The target is a DUF4351 domain-containing protein from Ectothiorhodospira, possibly just one domain of it: MPYVNTIERVEREKALQQGVEQGLEQGVGQGRQLEARRILQRQLSKRFGELPDWVSEQLEAADVDQLEAWSDEILFAESLDALFRH

The starting design is a 92-residue minibinder: SRAAEFRRILRERQLEFLRGGKRNERLALRIFLELARYANEARDAGLPDVAAEFKFAMDVIIERAILRFPELRPVRDRVFAEVDAREARDRQ

Computed backbone of the complex, before any changes:
Amino acid sequence: MPYVNTIERVEREKALQQGVEQGLEQGVGQGRQLEARRILQRQLSKRFGELPDWVSEQLEAADVDQLEAWSDEILFAESLDALFRH
Amino acid sequence: SRAAEFRRILRERQLEFLRGGKRNERLALRIFLELARYANEARDAGLPDVAAEFKFAMDVIIERAILRFPELRPVRDRVFAEVDAREARDRQ
């Protein structure tokens, strides 16, 4: 663009750098959440068999902190109901 | 009984992990390696259901620890490969 001035160029470069940084942070967070969900789903299936839809829905809605809490609780869970009623 | 003693050990190791092993890489690794040894011992004792219980706890504990200490991933892979290889030979 032959008419982009110095201020517009600096602001464009700054916005691009911020977008790259935000994209990297979001990718790492999404990767950790997806992996934690996948692992927990596999472990639940090993212990309890085919998972009902309501379990899958809770796993999809949960953040990393909730997924980690359930990952601890699976060691002693006697049933899906016991695990997810916290 | 032998099965009951193995299961008591398993519960003690699981509780030790929840109390401290989640936040301490060396302790998490020690617990994981002990569970692997007991899985082999339980299978050698003719208790494959008990061995499977130890392997399930290994999976839960190490995956939980890897979330905080990802450098444990190669150790997870090596230890499971060794346990699974022993298990496969015993079935022949």
């Amino acid at each position: 663009m032959p008419y982009v001035n110095t201020i517009e160029r600096v602001e464009r470069e700054k916005a691009l750098q911020q977008g790259v940084e935000q994209g990297l942070e979001q990718g790492v967070g999404q990767g950790r959440q997806l992996e934690a969900r996948r692992i927990l789903q596999r472990q639940l299936s090993k212990r309890f068999g085919e998972l009902p839809d309501w379990v899958s829905e809770q796993l999809e809605a949960a953040d990393v902190d909730q997924l980690e809490a359930w990952s601890d609780e699976i060691l002693f869970a006697e049933s899906l109901d016991a695990l997810f009623r916290h | 009984s032998r099965a009951a003693e193995f299961r008591r050990i398993l519960r003690e190791r699981q509780l030790e992990f929840l109390r401290g092993g989640k936040r301490n890489e060396r302790l998490a690794l020690r617990i994981f390696l002990e569970l692997a040894r007991y899985a082999n011992e339980a299978r050698d004792a003719g208790l494959p259901d008990v061995a499977a219980e130890f392997k399930f706890a290994m999976d839960v504990i190490i995956e939980r620890a890897i979330l905080r200490f990802p450098e444990l991933r190669p150790v997870r892979d090596r230890v499971f490969a060794e346990v699974d290889a022993r298990e496969a030979r015993d079935r022949q």

It sits against the target using two helices. On binder helix 1, Arg11, Gln14, Leu15 and Leu18 gather around the target's loop residue Phe76, while Lys22 pairs with target Asp72. Binder helix 3 lays Phe56 and Val60 near target Ile74, with the acidic Asp59 beside target Arg42 and Lys46, and the basic Arg64 beside target Asp72.

Every structure and binding outcome here comes from computation, not measurement. Mutations are always in the binder, and each variant is compared with the parent sequence, the best design up to that point.

Binder Val60, on helix 3, rests against target Ile74 and Leu75. With Val60Ile, would the complex be more or less stable?

Prediction: Less stable. Isoleucine keeps both contacts and reaches target Gln43, but binder Asp59 loses its salt bridge to target Lys46. The extra methyl group may nudge neighbouring side chains out of place.

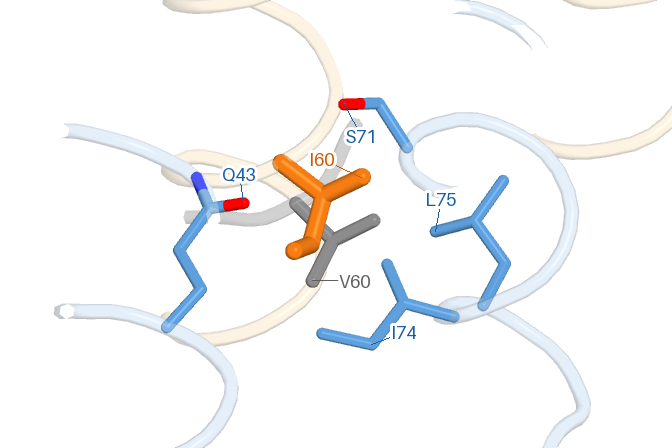
Val60Ile with target Gln43, Ser71, Ile74 and Leu75, showing the old side chain in gray, the new in orange and the target's residues in blue. Throughout, dashed lines are the polar contacts of just the one model drawn; the description keeps to bonds found in a majority of the models.

On helix 1, Leu18 touches target Asp72, Leu75 and Phe76, and Lys22 forms a salt bridge with that aspartate. Is Leu18Thr/Lys22Tyr an improvement on the parent sequence?

Prediction: No, a step backward. Threonine reaches only target Phe76, and tyrosine just grazes target Asp72. Reduced packing, the lost charge pair or both could be responsible.

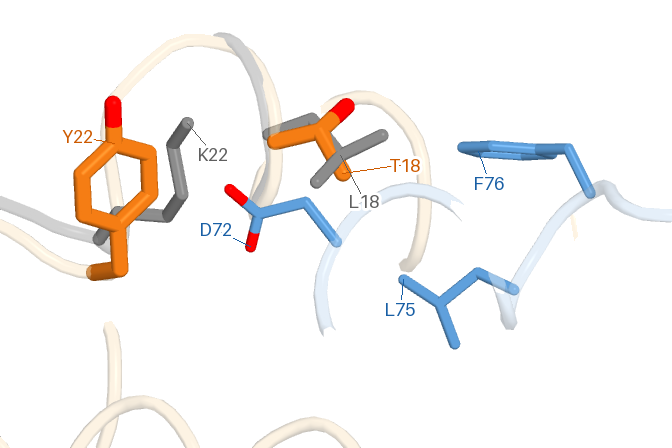
Leu18Thr/Lys22Tyr with target Asp72, Leu75 and Phe76.

Ile61, on helix 3, only brushes target Leu75. Is the Ile61Tyr variant a stronger binder than the parent sequence?

Prediction: No, weaker. Tyrosine does pack against target Leu75, but binder Leu18 loses that residue and binder Leu15 loses target Phe76. Fitting the ring in seems to disturb helix 1.

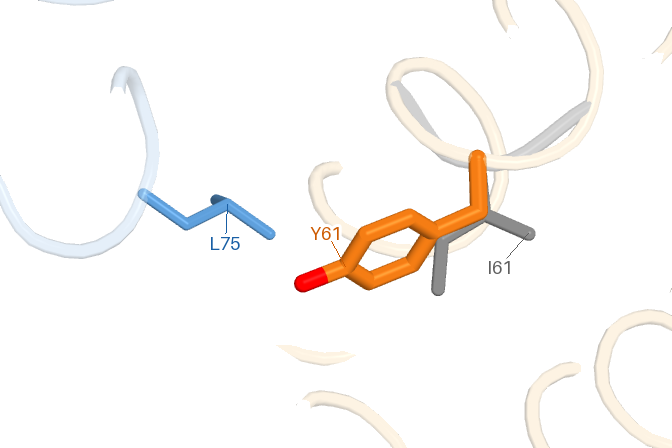
Ile61Tyr with target Leu75, the old binder superimposed on the new pose.

Gln14, on helix 1, lies against target Leu75 and Phe76. Does the Gln14Phe variant bind less well than the parent sequence?

Prediction: No, it binds better. Phenylalanine touches the same pair, and binder Phe56 and Ala57 now meet target Leu75, although binder Leu18 lets go of both loop residues. An aromatic ring probably suits this hydrophobic patch better than a polar amide. Gln14Phe joins the parent sequence.

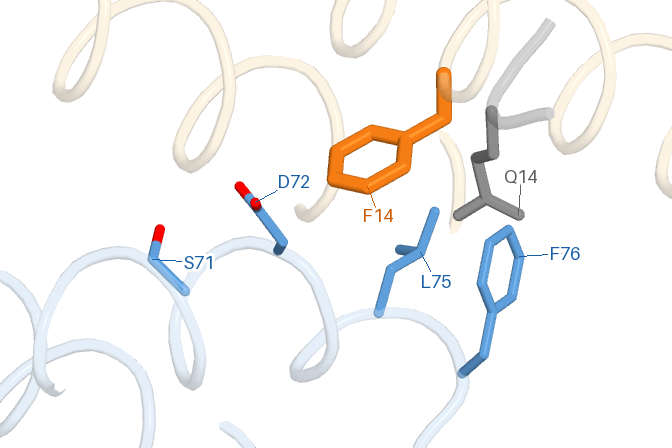
Gln14Phe with target Ser71, Asp72, Leu75 and Phe76.

Ala39, on helix 2, has no lasting target contact, while Leu67, on helix 3, now touches target Glu35, Ala36 and Ile39. Is Ala39Val/Leu67Arg expected to raise or lower affinity?

Prediction: Raise it. Arginine packs against target Glu68 and forms a salt bridge with it, while valine stays out of the interface. The new charge pair is a plausible cause, though neither mutation is tested alone. Both are carried forward.

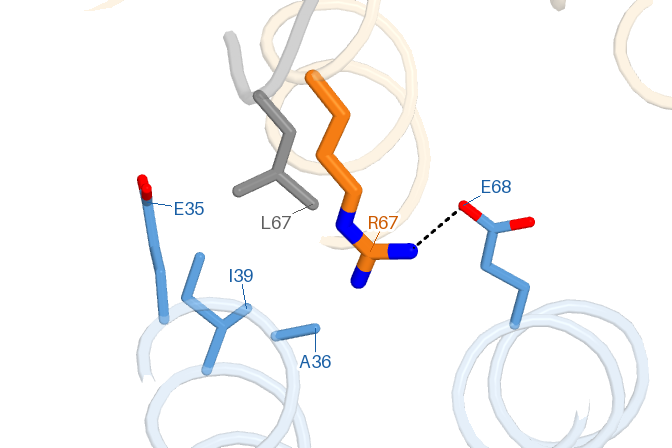
Leu67Arg with target Glu35, Ala36, Ile39 and Glu68.

Glu63, on helix 3, leans on target Ile39 and pairs with target Arg42. Would Glu63Ala make the complex more or less stable?

Prediction: Much less stable. Alanine makes only glancing contact with target Ile39 and Gln43. Glutamate likely serves twice, packing with its carbon chain and meeting the arginine with its charged tip.

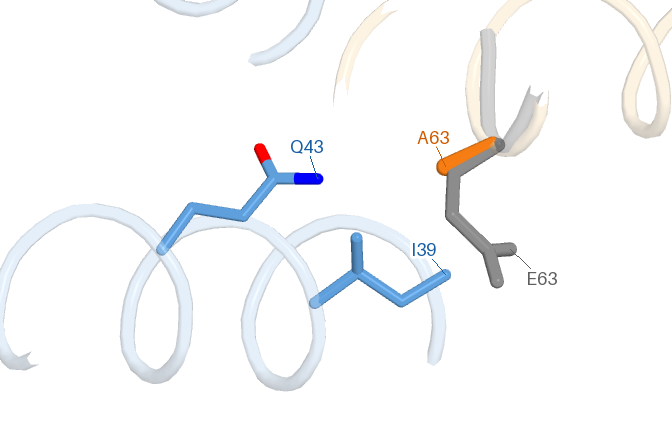
Glu63Ala with target Ile39 and Gln43, the old binder superimposed on the new pose.

One turn away, Asp59 forms a salt bridge with target Arg42 and a hydrogen bond with target Gln43. Does Asp59Phe improve on the parent sequence?

Prediction: No, it is a large step backward. The variant cannot be placed reliably on the target. A bulky, uncharged ring can replace neither interaction and presumably fits poorly among these polar side chains.

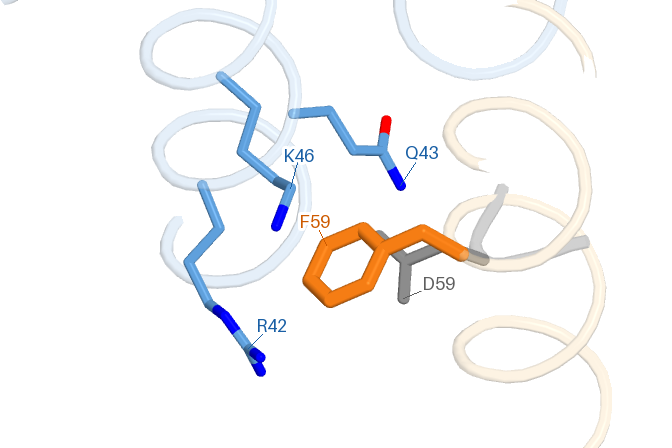
Asp59Phe with target Arg42, Gln43 and Lys46.

Leu18 now touches only target Asp72, and Arg67 pairs with target Glu68. Is Leu18His/Arg67Ser a stronger binder than the parent sequence?

Prediction: No, far weaker. Histidine gains a hydrogen bond to target Asp72, but serine scarcely reaches target Glu68. The missing salt bridge may outweigh that gain, though histidine could carry a cost of its own.

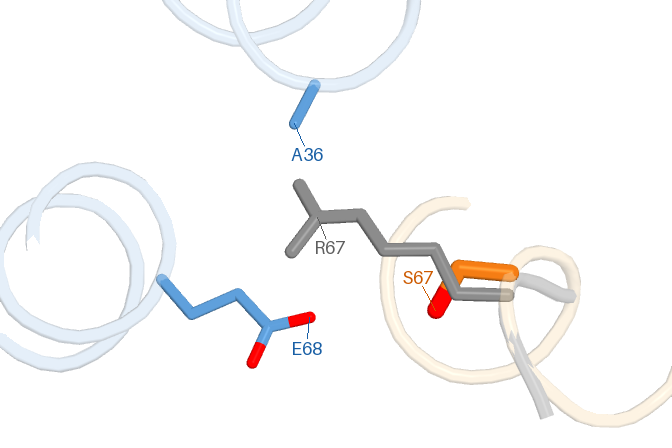
Arg67Ser with target Ala36 and Glu68.

Phe56, on helix 3, spans target Gln43, Lys46, Arg47, Ile74 and Leu75. Does Phe56Met bind less well than the parent sequence?

Prediction: Yes, less well. Methionine retains target Gln43, Lys46 and Leu75 but leaves the other two. Its flexible chain may be more costly to hold in place than the ring.

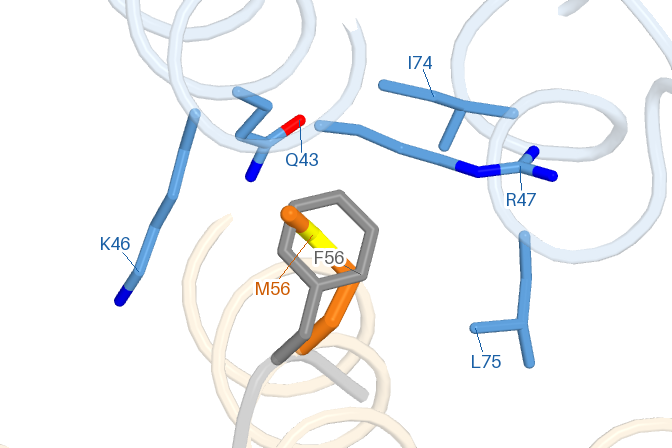
Phe56Met with target Gln43, Lys46, Arg47, Ile74 and Leu75.

Leu10, on helix 1, lightly touches target Leu75, and Glu63 contacts target Ile39 and Arg42. Should Leu10Phe/Glu63Asp enhance or reduce affinity?

Prediction: Reduce it sharply. No dependable bound arrangement emerges. Aspartate keeps the charge but is one carbon shorter, so reach may matter at position 63. Crowding by the new phenylalanine is also possible.

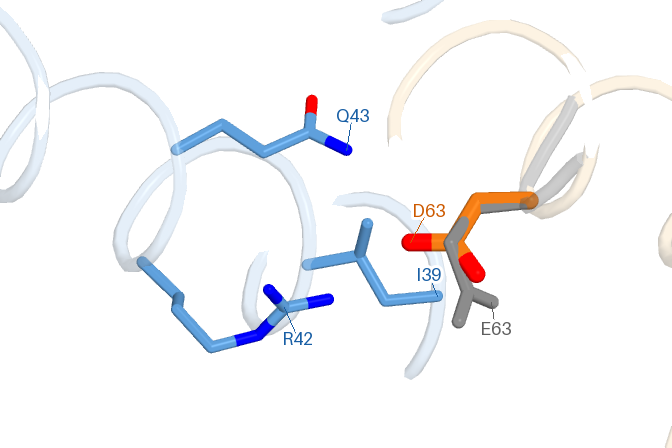
Glu63Asp with target Ile39, Arg42 and Gln43, the variant superimposed on the parent's pose.

Arg64, on helix 3, forms salt bridges with target Glu68 and Asp72. If Arg64Val goes into the binder, is the complex more or less stable?

Prediction: Much less stable. Valine hardly touches target Asp72 and loses target Glu68 altogether. This acidic stretch appears to call for a long, positively charged partner.

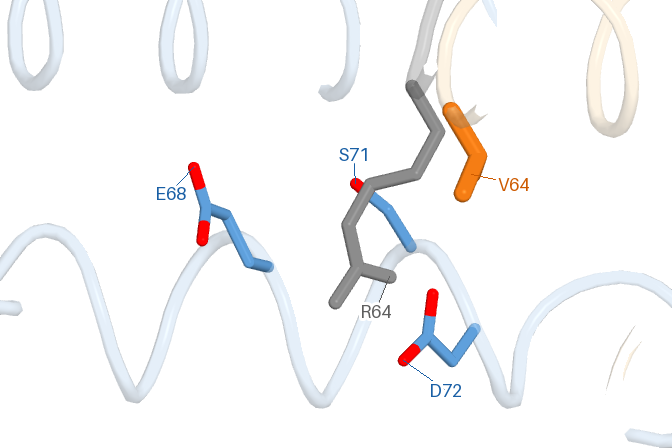
Arg64Val with target Glu68, Ser71 and Asp72.

Leu18 sits against target Asp72. Is Leu18Trp an improvement on the parent sequence?

Prediction: No, a major setback. The position of the binder becomes uncertain, leaving no contacts to interpret. Tryptophan may simply be too large for this spot.

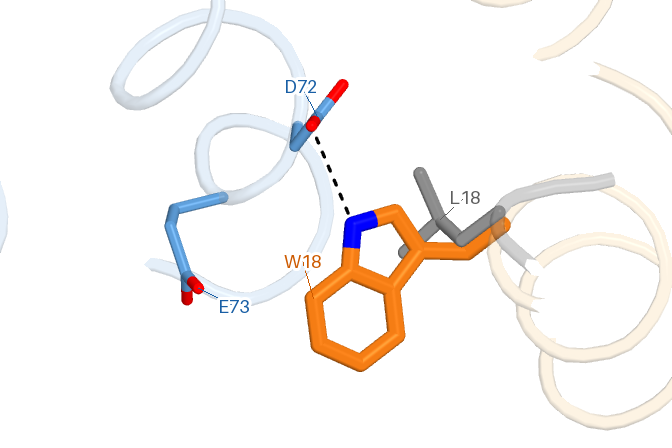
Leu18Trp with target Asp72 and Glu73.

Phe56 covers the groove from target Gln43 to Leu75, and Arg64 pairs with target Glu68 and Asp72. Is Phe56Val/Arg64His a stronger binder than the parent sequence?

Prediction: No, weaker. Valine keeps the ring's partners except target Gln43, while histidine makes no lasting contact. The lost salt bridges are a likely cause, as with Arg64Val, but the valine may contribute.

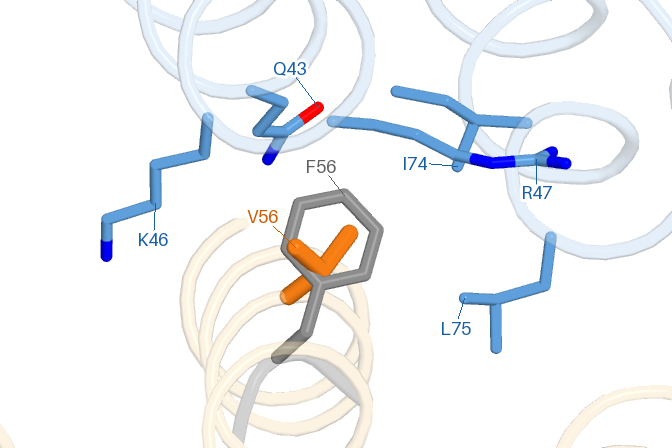
Phe56Val with target Gln43, Lys46, Arg47, Ile74 and Leu75.

Val60 rests on target Ile74, and Arg67 pairs with target Glu68. Does Val60Gln/Arg67His bind less well than the parent sequence?

Prediction: Yes, far less well. The model finds no convincing placement. Glutamine puts a larger, polar group at a hydrophobic contact, and histidine is shorter than arginine and mostly uncharged. Either could be to blame.

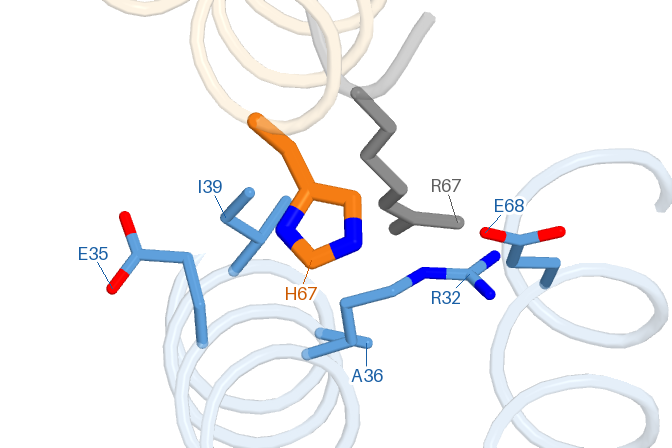
Arg67His with target Arg32, Glu35, Ala36, Ile39 and Glu68.

Phe56 contacts target Gln43, Lys46, Arg47, Ile74 and Leu75. Is Phe56Leu expected to enhance or reduce affinity?

Prediction: Enhance it. Leucine touches target Gln43, Lys46 and Leu75, and binder Val60 shifts from target Ile74 to Gln43 and Ser71. Methionine has the same partners as leucine yet fares worse, so those contacts do not explain the gain. Perhaps the compact, branched shape lets the helix settle more closely. Phe56Leu is kept.

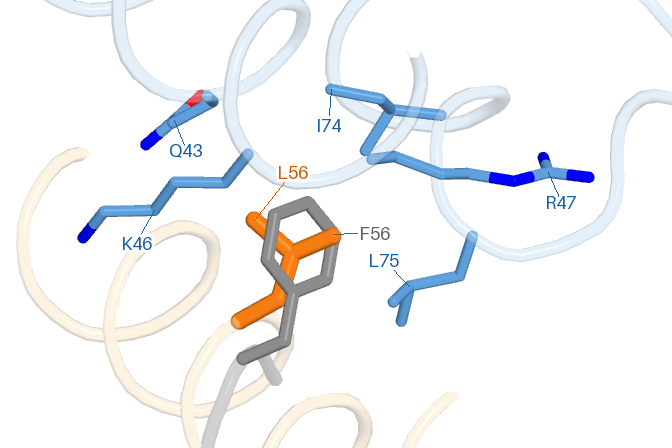
Phe56Leu with target Gln43, Lys46, Arg47, Ile74 and Leu75.

Neither binder Leu47, in a loop, nor binder Arg73, on helix 4, has a persistent target contact. Would Leu47Ala/Arg73Ala make the complex more or less stable?

Prediction: Much less stable. The variant has no reliable docked position. Direct contacts offer no explanation, but one or both residues may support the binder's own fold.

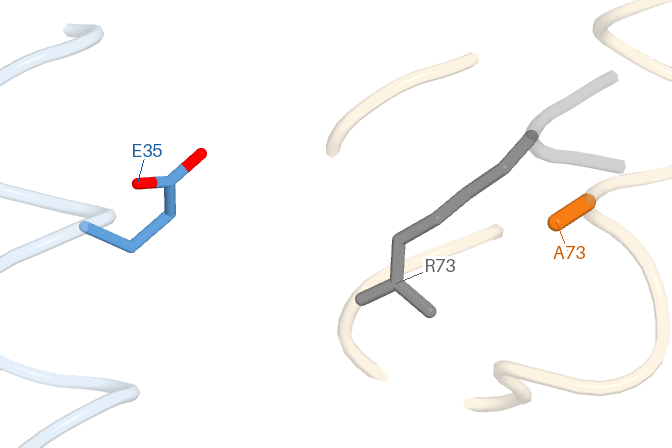
Arg73Ala with target Glu35.

The best design overall carries Gln14Phe/Ala39Val/Phe56Leu/Leu67Arg. It has a confidently modelled interface and is predicted to bind far better than the starting design: SRAAEFRRILRERFLEFLRGGKRNERLALRIFLELARYVNEARDAGLPDVAAEFKLAMDVIIERAIRRFPELRPVRDRVFAEVDAREARDRQ

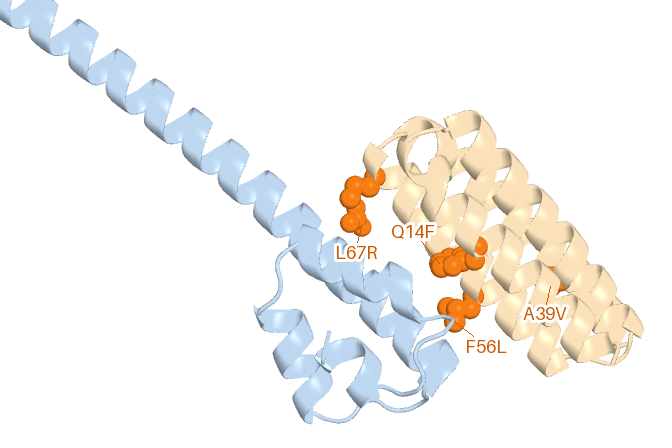
The final complex, with the target in pale blue, the binder in pale orange and side chains that differ from the start as orange spheres.

For this target, the predictions favor hydrophobic packing flanked by matched charges. The target's Leu75 and Phe76 suit an aromatic ring at binder position 14, supported by Arg11 and Ala57. Leucine is the best residue tried at binder position 56, and valine at 60. The target's basic Arg42 and Lys46 call for binder Asp59 and Glu63, with the glutamate also covering target Ile39. Its acidic Glu68 and Asp72 call for long, positive side chains, supplied by binder Arg64, Arg67 and Lys22.

The predictions argue against shortening or neutralizing those charged residues and against adding bulk at binder positions 18, 59, 60 or 61. They also discourage trimming binder Leu47 and Arg73 together, even though neither holds the target directly.